# Editing a minibinder against an RPS5-like protein

The target was the disease resistance protein RPS5-like from Prosopis alba, possibly just one domain of it.

Target sequence: MGALADPNTHLLGVYGSDDEMKDTLLQRVYRRVQRDQQFGMVVTATVTKNPDVRKIQEDIAHQLGFTFNQKSNAGRAKEFIRRIKNEQTTLFVLRDLYERVDLSKVGIPYGADHTGCKLLLTSTTADVLSNQMHTQKNIMVI

Starting binder: SEAKLLVLEVVLYILLLDKPFEFSASKEEAKYITRESIMKGYRVSFRENKKTGQIDVTVKPAGFPDN

Nothing was measured in the lab: all structures and effects on binding were predicted by a model.

## The first helix and the target's hydrophobic face

Step 1 was S1Y+E2Y+L5V+L12Y, and the call was a steep drop in predicted binding. The model could not place the variant reliably. In the starting design, binder E2 formed a salt bridge with target R28, L5 lay against target M21, T24, L25 and R28, and L12 sat among target V14, L25, V29, L120 and I139. S1 only grazed the target. The edits removed a charge, shortened one leucine and enlarged another, so the blame could not be assigned to any one.

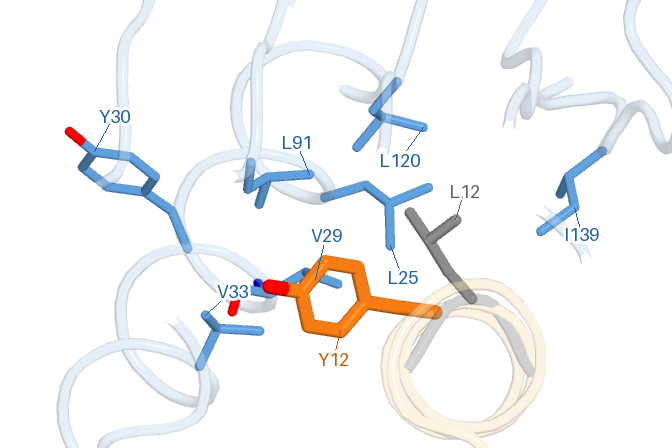
L12Y overlaid on the earlier pose near target L25, V29, L120 and I139, with the old side chain gray, the new one orange and target residues blue. Dashes in these pictures mark polar contacts in a single prediction; some don't hold up in repeat predictions, and the text doesn't count them.

When step 2 put L8K into the binder, predicted affinity held about level. The lysine rested on target L25 as the leucine had, although binder L12 lost touch with target V14. Lysine's long hydrocarbon stem could probably stand in for leucine here. The starting sequence remained the working design.

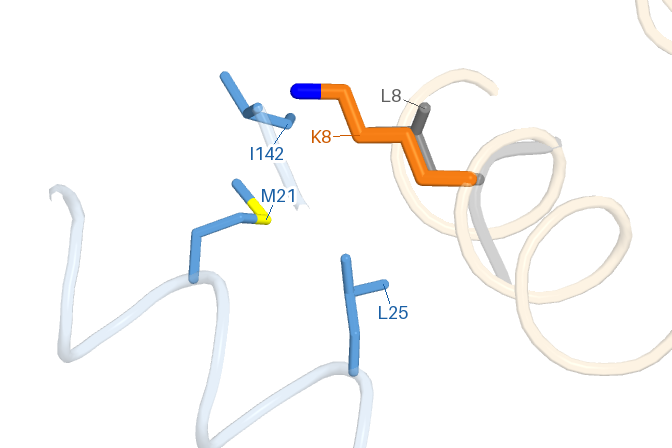
L8K beside target M21, L25 and I142, with the old binder overlaid on the new pose.

Step 3, E2Y+E9D+L15V+K19H, gave a binder predicted to be much looser than the working design. The pose shifted, and position 2 lost its salt bridge to target R28. Binder D9 still paired with R28 but no longer reached target V29. V15 kept target I139 and gained a backbone hydrogen bond to target A3, while losing target L12 and K137. H19 gave up the lysine's hydrogen bond to target Q38. The new contacts apparently could not offset these losses.

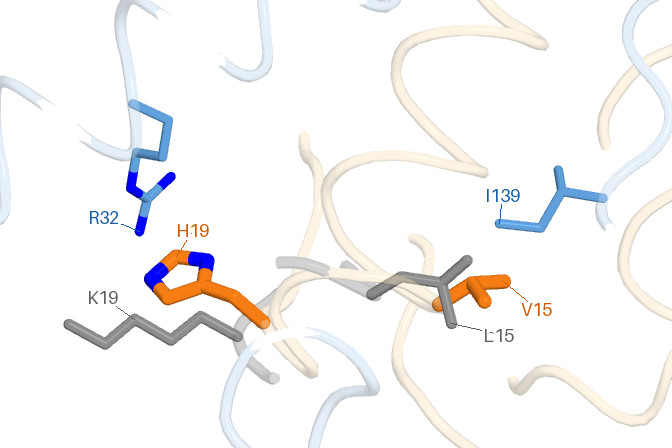
L15V and K19H near target I139 and R32, with the old binder overlaid on the new pose.

In step 4, the binder bearing E2N+L5I+L12Y+L16T fell far short of the working design in the predictions. No dependable pose emerged. Three edits hit positions changed in step 1, and the fourth replaced binder L16, which had packed against target L12 and made a backbone hydrogen bond to target K118. Disturbing three packing leucines and a salt bridge together was plausibly too much.

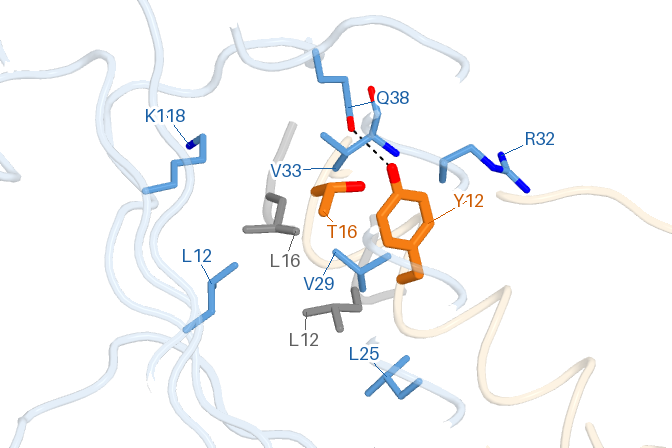
L12Y and L16T among target L12, L25, V29, V33 and K118.

For step 5, L6N+Y13H+L15M+L17Y, the computed verdict was strongly destabilizing for binding. Again the placement was uncertain. Binder Y13 had lain against target R32 and V33 while hydrogen-bonding to D36, and binder L17 had covered target Q38 and F39. Binder L15 had packed beside them, whereas L6 hardly reached the target. Histidine may have been too short to replace the tyrosine, but this combination could not establish that.

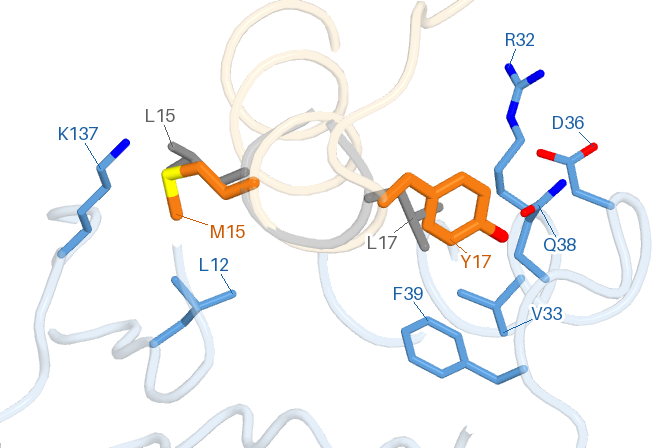
L15M and L17Y near target L12, Q38, F39 and K137.

In step 6, the L12F variant's predicted affinity decreased sharply. This single edit was enough to leave the model without a convincing pose. Phenylalanine is hydrophobic too, so shape was the likelier problem: the pocket lined by target V14, L25, V29, L120 and I139 seemed to fit a branched leucine but not a wide, rigid ring. Both failed combinations containing L12Y fitted that reading.

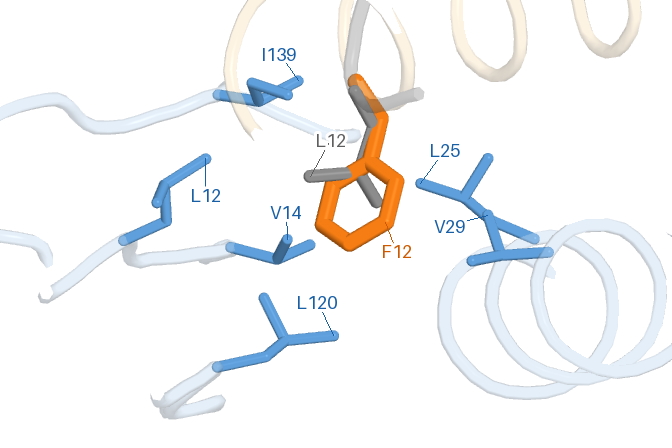
L12F among target L12, V14, L25, V29, L120 and I139.

## The far end of the helix and its neighbors

Step 7 tried L17N, and the model called binding far weaker. Asparagine kept the contact with target Q38 but lost F39. Target K118 traded its hydrogen bond with the backbone of binder L16 for one with L15, and gained a salt bridge to binder D18. Binder L5 also left target T24. The new polar links apparently did not repay the loss of nonpolar cover on F39.

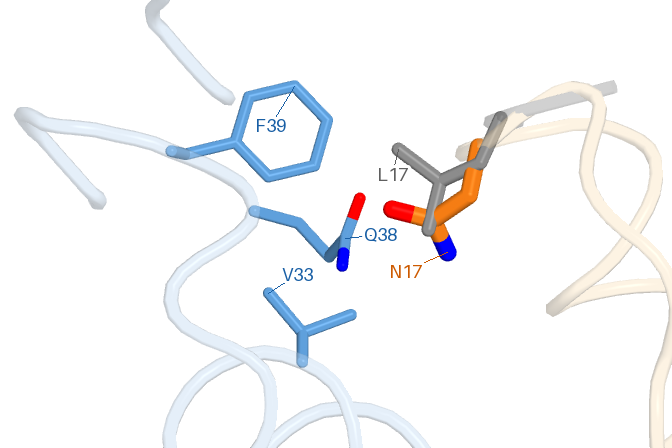
L17N next to target V33, Q38 and F39.

With Y13N in the binder at step 8, modelled affinity fell a long way. Tyrosine had offered a ring to target R32 and V33 and a hydroxyl to D36, while the short asparagine merely brushed target V29 and R32. The pose moved, separating binder E9 from target V29 and binder K19 from target Q38. This suggested that the tyrosine helped set the position of the whole helix.

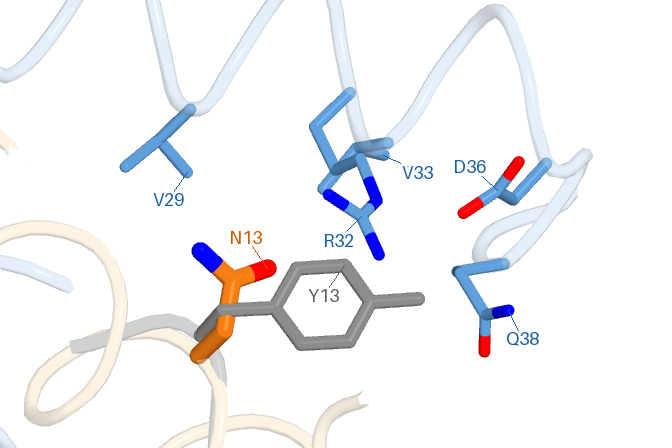
Y13N facing target V29, R32, V33, D36 and Q38.

Step 9, L15Y, left the binder predicted to be on par with the working design. Tyrosine packed against the same target residues as leucine: L12, K137 and I139. Unlike binder position 12, this site seemed to have room for a ring, though the ring brought no evident benefit. The edit was not kept.

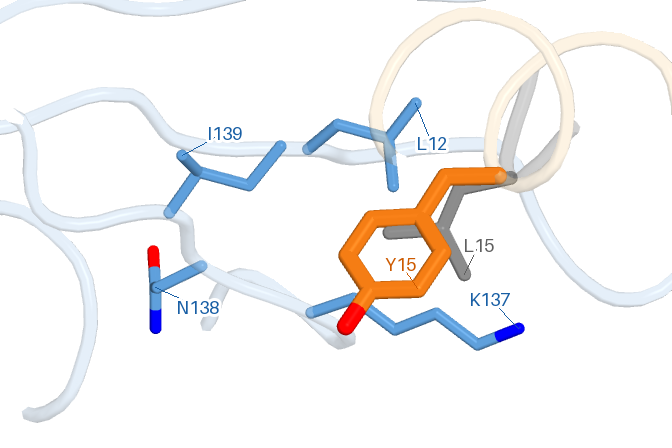
L15Y alongside target L12, K137, N138 and I139.

The binder bearing E9F+L16F+F21K+E22A, in step 10, badly underperformed the working design in the model. It had no trustworthy pose. Binder E9 had packed on target R28 and V29 and formed a salt bridge with R28, which phenylalanine cannot do. On the binder's first strand, F21 had lain against target R32, and lysine there risked charge repulsion. Binder E22 had bonded to R32 through its backbone, so that side chain may have mattered less.

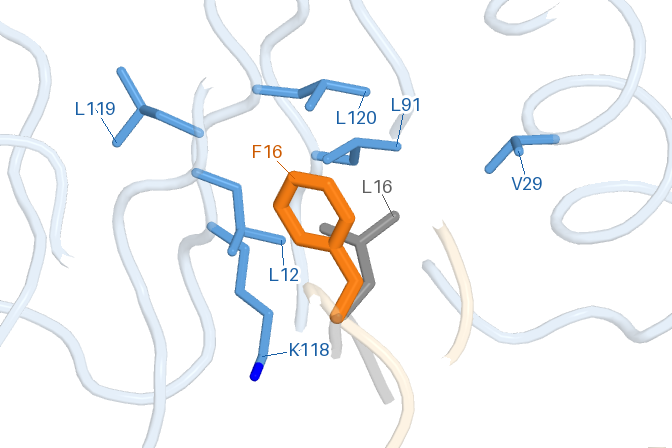
L16F overlaid on the earlier pose near target L12, L91, K118 and L120.

Step 11 tested L16F alone, and the verdict was a severe loss of predicted binding. Once more the model could not settle on a placement. The leucine's spot against target L12 probably lacked space for an aromatic ring. This edit could have been enough to sink step 10, though that did not clear the other three.

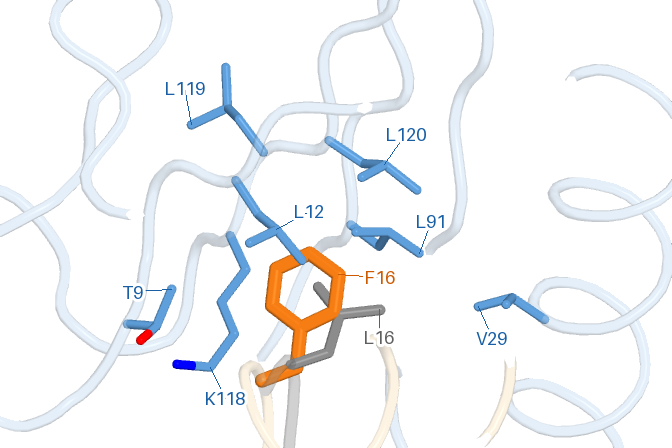
L16F near target T9, L12, L91, K118 and L120.

In step 12, the L17Q variant's computed affinity decreased greatly. Like asparagine, glutamine retained target Q38 and lost F39. Salt bridges appeared from binder E9 to target R32 and from binder D18 to target K118, while the hydrogen bonds from binder K19 and E22 disappeared. Extra charge pairs again seemed a poor trade for leaving F39 uncovered.

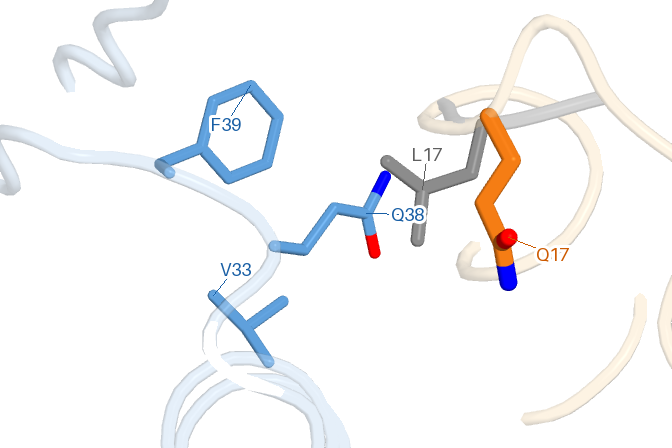
L17Q next to target V33, Q38 and F39.

## Around target R28 and along the helix

The call for step 13, L6Q, was that predicted binding went up. Leucine had scarcely touched target R28, whereas glutamine formed a hydrogen bond with it. An amide oxygen suits arginine's hydrogen-bond donors, and there was little packing to give up, which probably explained the gain. This variant became the working design.

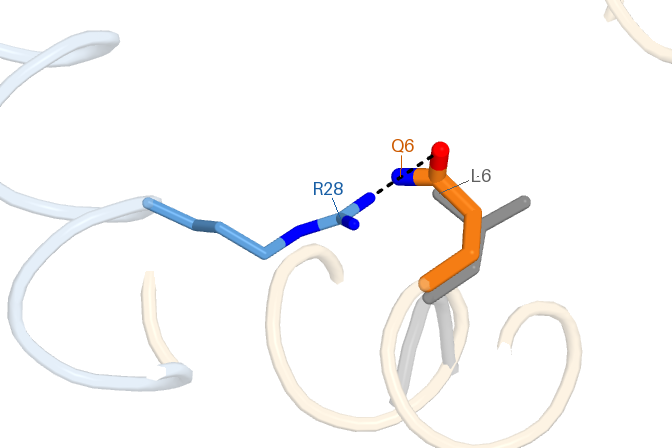
L6Q beside target R28.

When step 14 added L8I+E9K+L17R+D18S, expected affinity fell heavily. No reliable pose was found. Binder L8 had been resting on target L25 and V141, and D18 had only skimmed target D6. E9K turned a salt-bridge partner of target R28 into a like charge, and L17R put another positive charge where leucine had covered target F39. Either was a reasonable suspect, but neither was isolated.

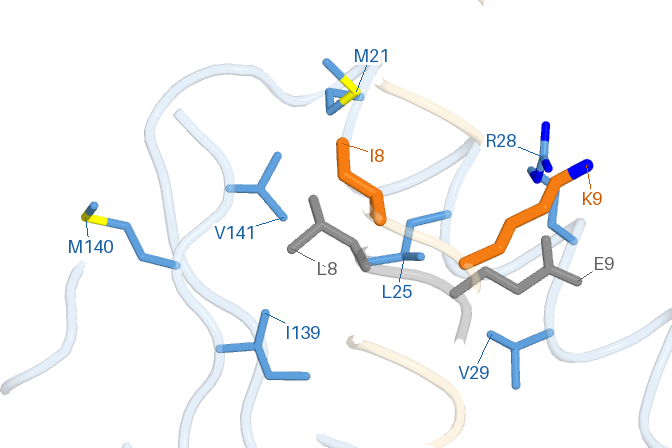
L8I and E9K overlaid on the earlier pose near target L25, R28, V29 and V141.

Step 15, L8K+L17T+D18N+T58I, produced a binder predicted to be tighter than the working design. Binder K8 packed against target L25 and I139 and hydrogen-bonded to the backbone of M140. T17 touched only target Q38, but binder L16 now reached target F39 and L91, which may explain why losing leucine 17 was tolerated this time. Neither N18 nor I58 made a lasting target contact, and binder L5, L12 and L15 each shed some packing.

Since L8K alone had been neutral on the earlier background, the credit belonged to the combination. All four edits joined L6Q in the working design.

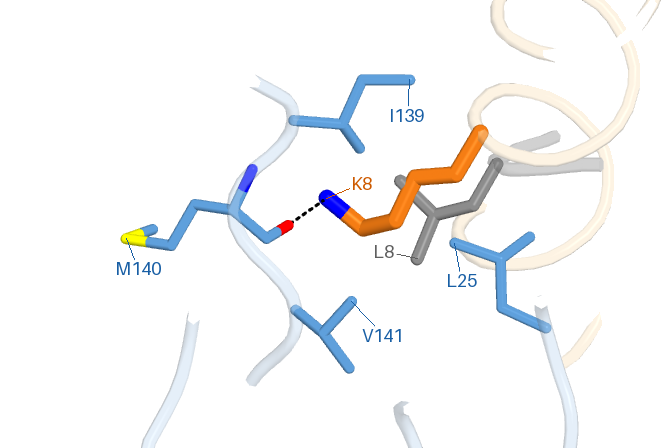
L8K against target L25, I139, M140 and V141.

In step 16, the binder bearing Y13R was predicted to perform far below the working design. The model could not dock it with confidence. Arginine might in principle have paired with target D36, but it would also have put a positive charge beside target R32. Together with Y13N, this suggested that neither polar reach nor hydrogen bonding alone could replace the tyrosine ring.

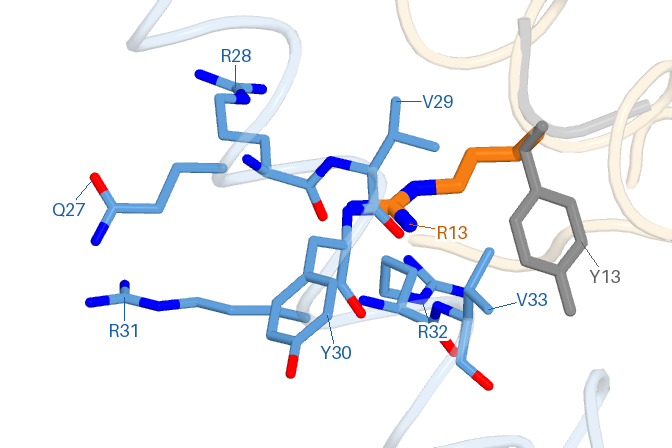
Y13R overlaid on the earlier pose near target R28, V29, R32 and V33.

For L5P in step 17, the modelled verdict was highly destabilizing for binding. Leucine had packed against target M21, L25 and R28, while proline only grazed R28. The backbone of binder K4 gained a hydrogen bond to R28, but binder E2 lost its salt bridge and V11 lost target I139. Proline is short and lacks the backbone NH that a helix uses, so it may have cost both packing and local geometry.

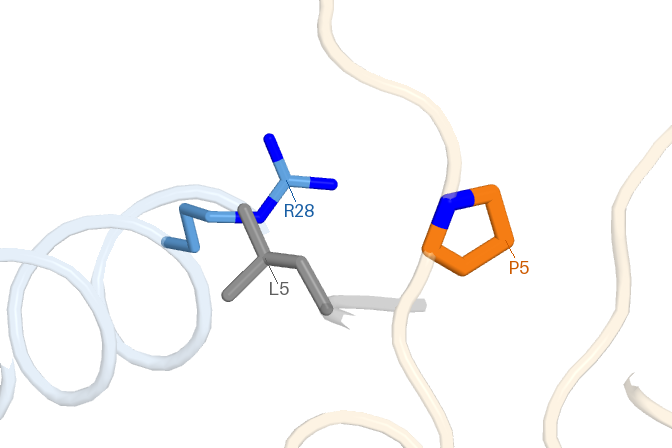
L5P near target R28, with the old binder overlaid on the new pose.

In step 18, the L16E variant's predicted affinity dropped steeply. It yielded no credible pose. Binder L16 had been nestled against target L12, F39 and L91, where a carboxylate would probably have lost its surrounding water with little in return. Taken with L16F, this pointed to a site selective for both size and hydrophobicity.

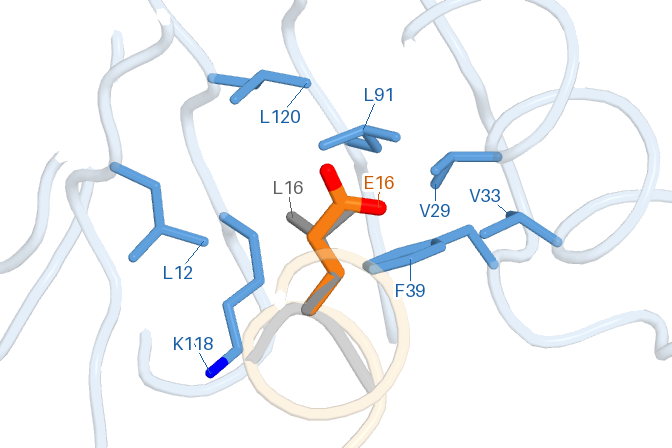
L16E overlaid on the earlier pose near target L12, F39, L91 and K118.

The call for step 19, E9R, was far weaker predicted binding. The placement was again unreliable. Glutamate had packed on target R28 and V29 and paired with the charge of R28, so arginine likely turned attraction into repulsion. That also strengthened the suspicion against E9K in step 14.

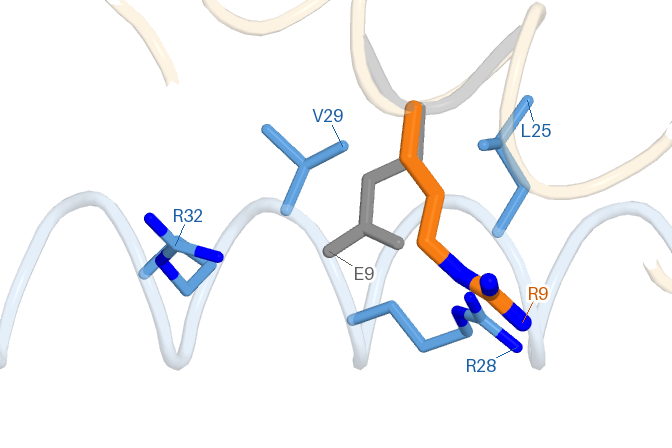
E9R overlaid on the earlier pose near target L25, R28, V29 and R32.

## The interface as a whole

The best design came from step 15 and carried L6Q+L8K+L17T+D18N+T58I. It was predicted to bind better than the start, with a confidently modelled interface, although the hydrogen bond from binder Q6 was no longer among its contacts.

Final binder: SEAKLQVKEVVLYILLTNKPFEFSASKEEAKYITRESIMKGYRVSFRENKKTGQIDVIVKPAGFPDN

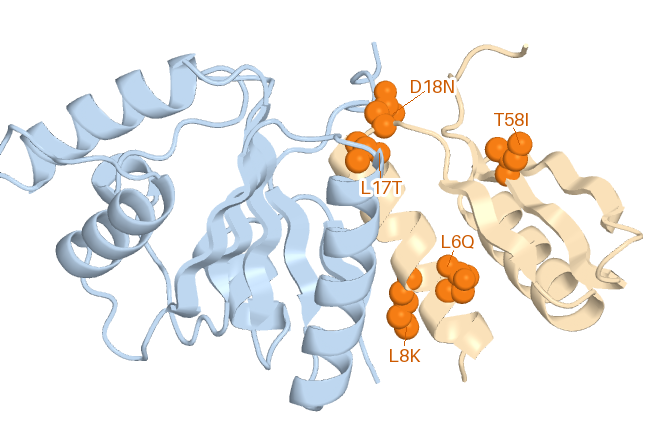
The final complex, with the target pale blue, the binder pale orange and the side chains that differ from the start as orange spheres.

The predictions favored a helix with leucines at binder positions 5, 12 and 16, covering the target's hydrophobic face from M21 and L25 across to F39 and L91. They favored tyrosine at 13, against target R32, V33 and D36, and glutamate at 9, facing target R28. Binder E2 also paired with R28, and F21 and E22 met target R32, but none of these three was tested alone.

The edges allowed more freedom. Glutamine was favored at binder position 6, lysine fitted at 8, and position 15 tolerated tyrosine. Threonine at 17 appeared only in a combination where binder L16 took over target F39.

The predictions argued against aromatic rings at binder positions 12 and 16, a negative charge at 16, a positive charge at 9, proline at 5, asparagine or arginine at 13, and polar edits at 17 that left target F39 uncovered.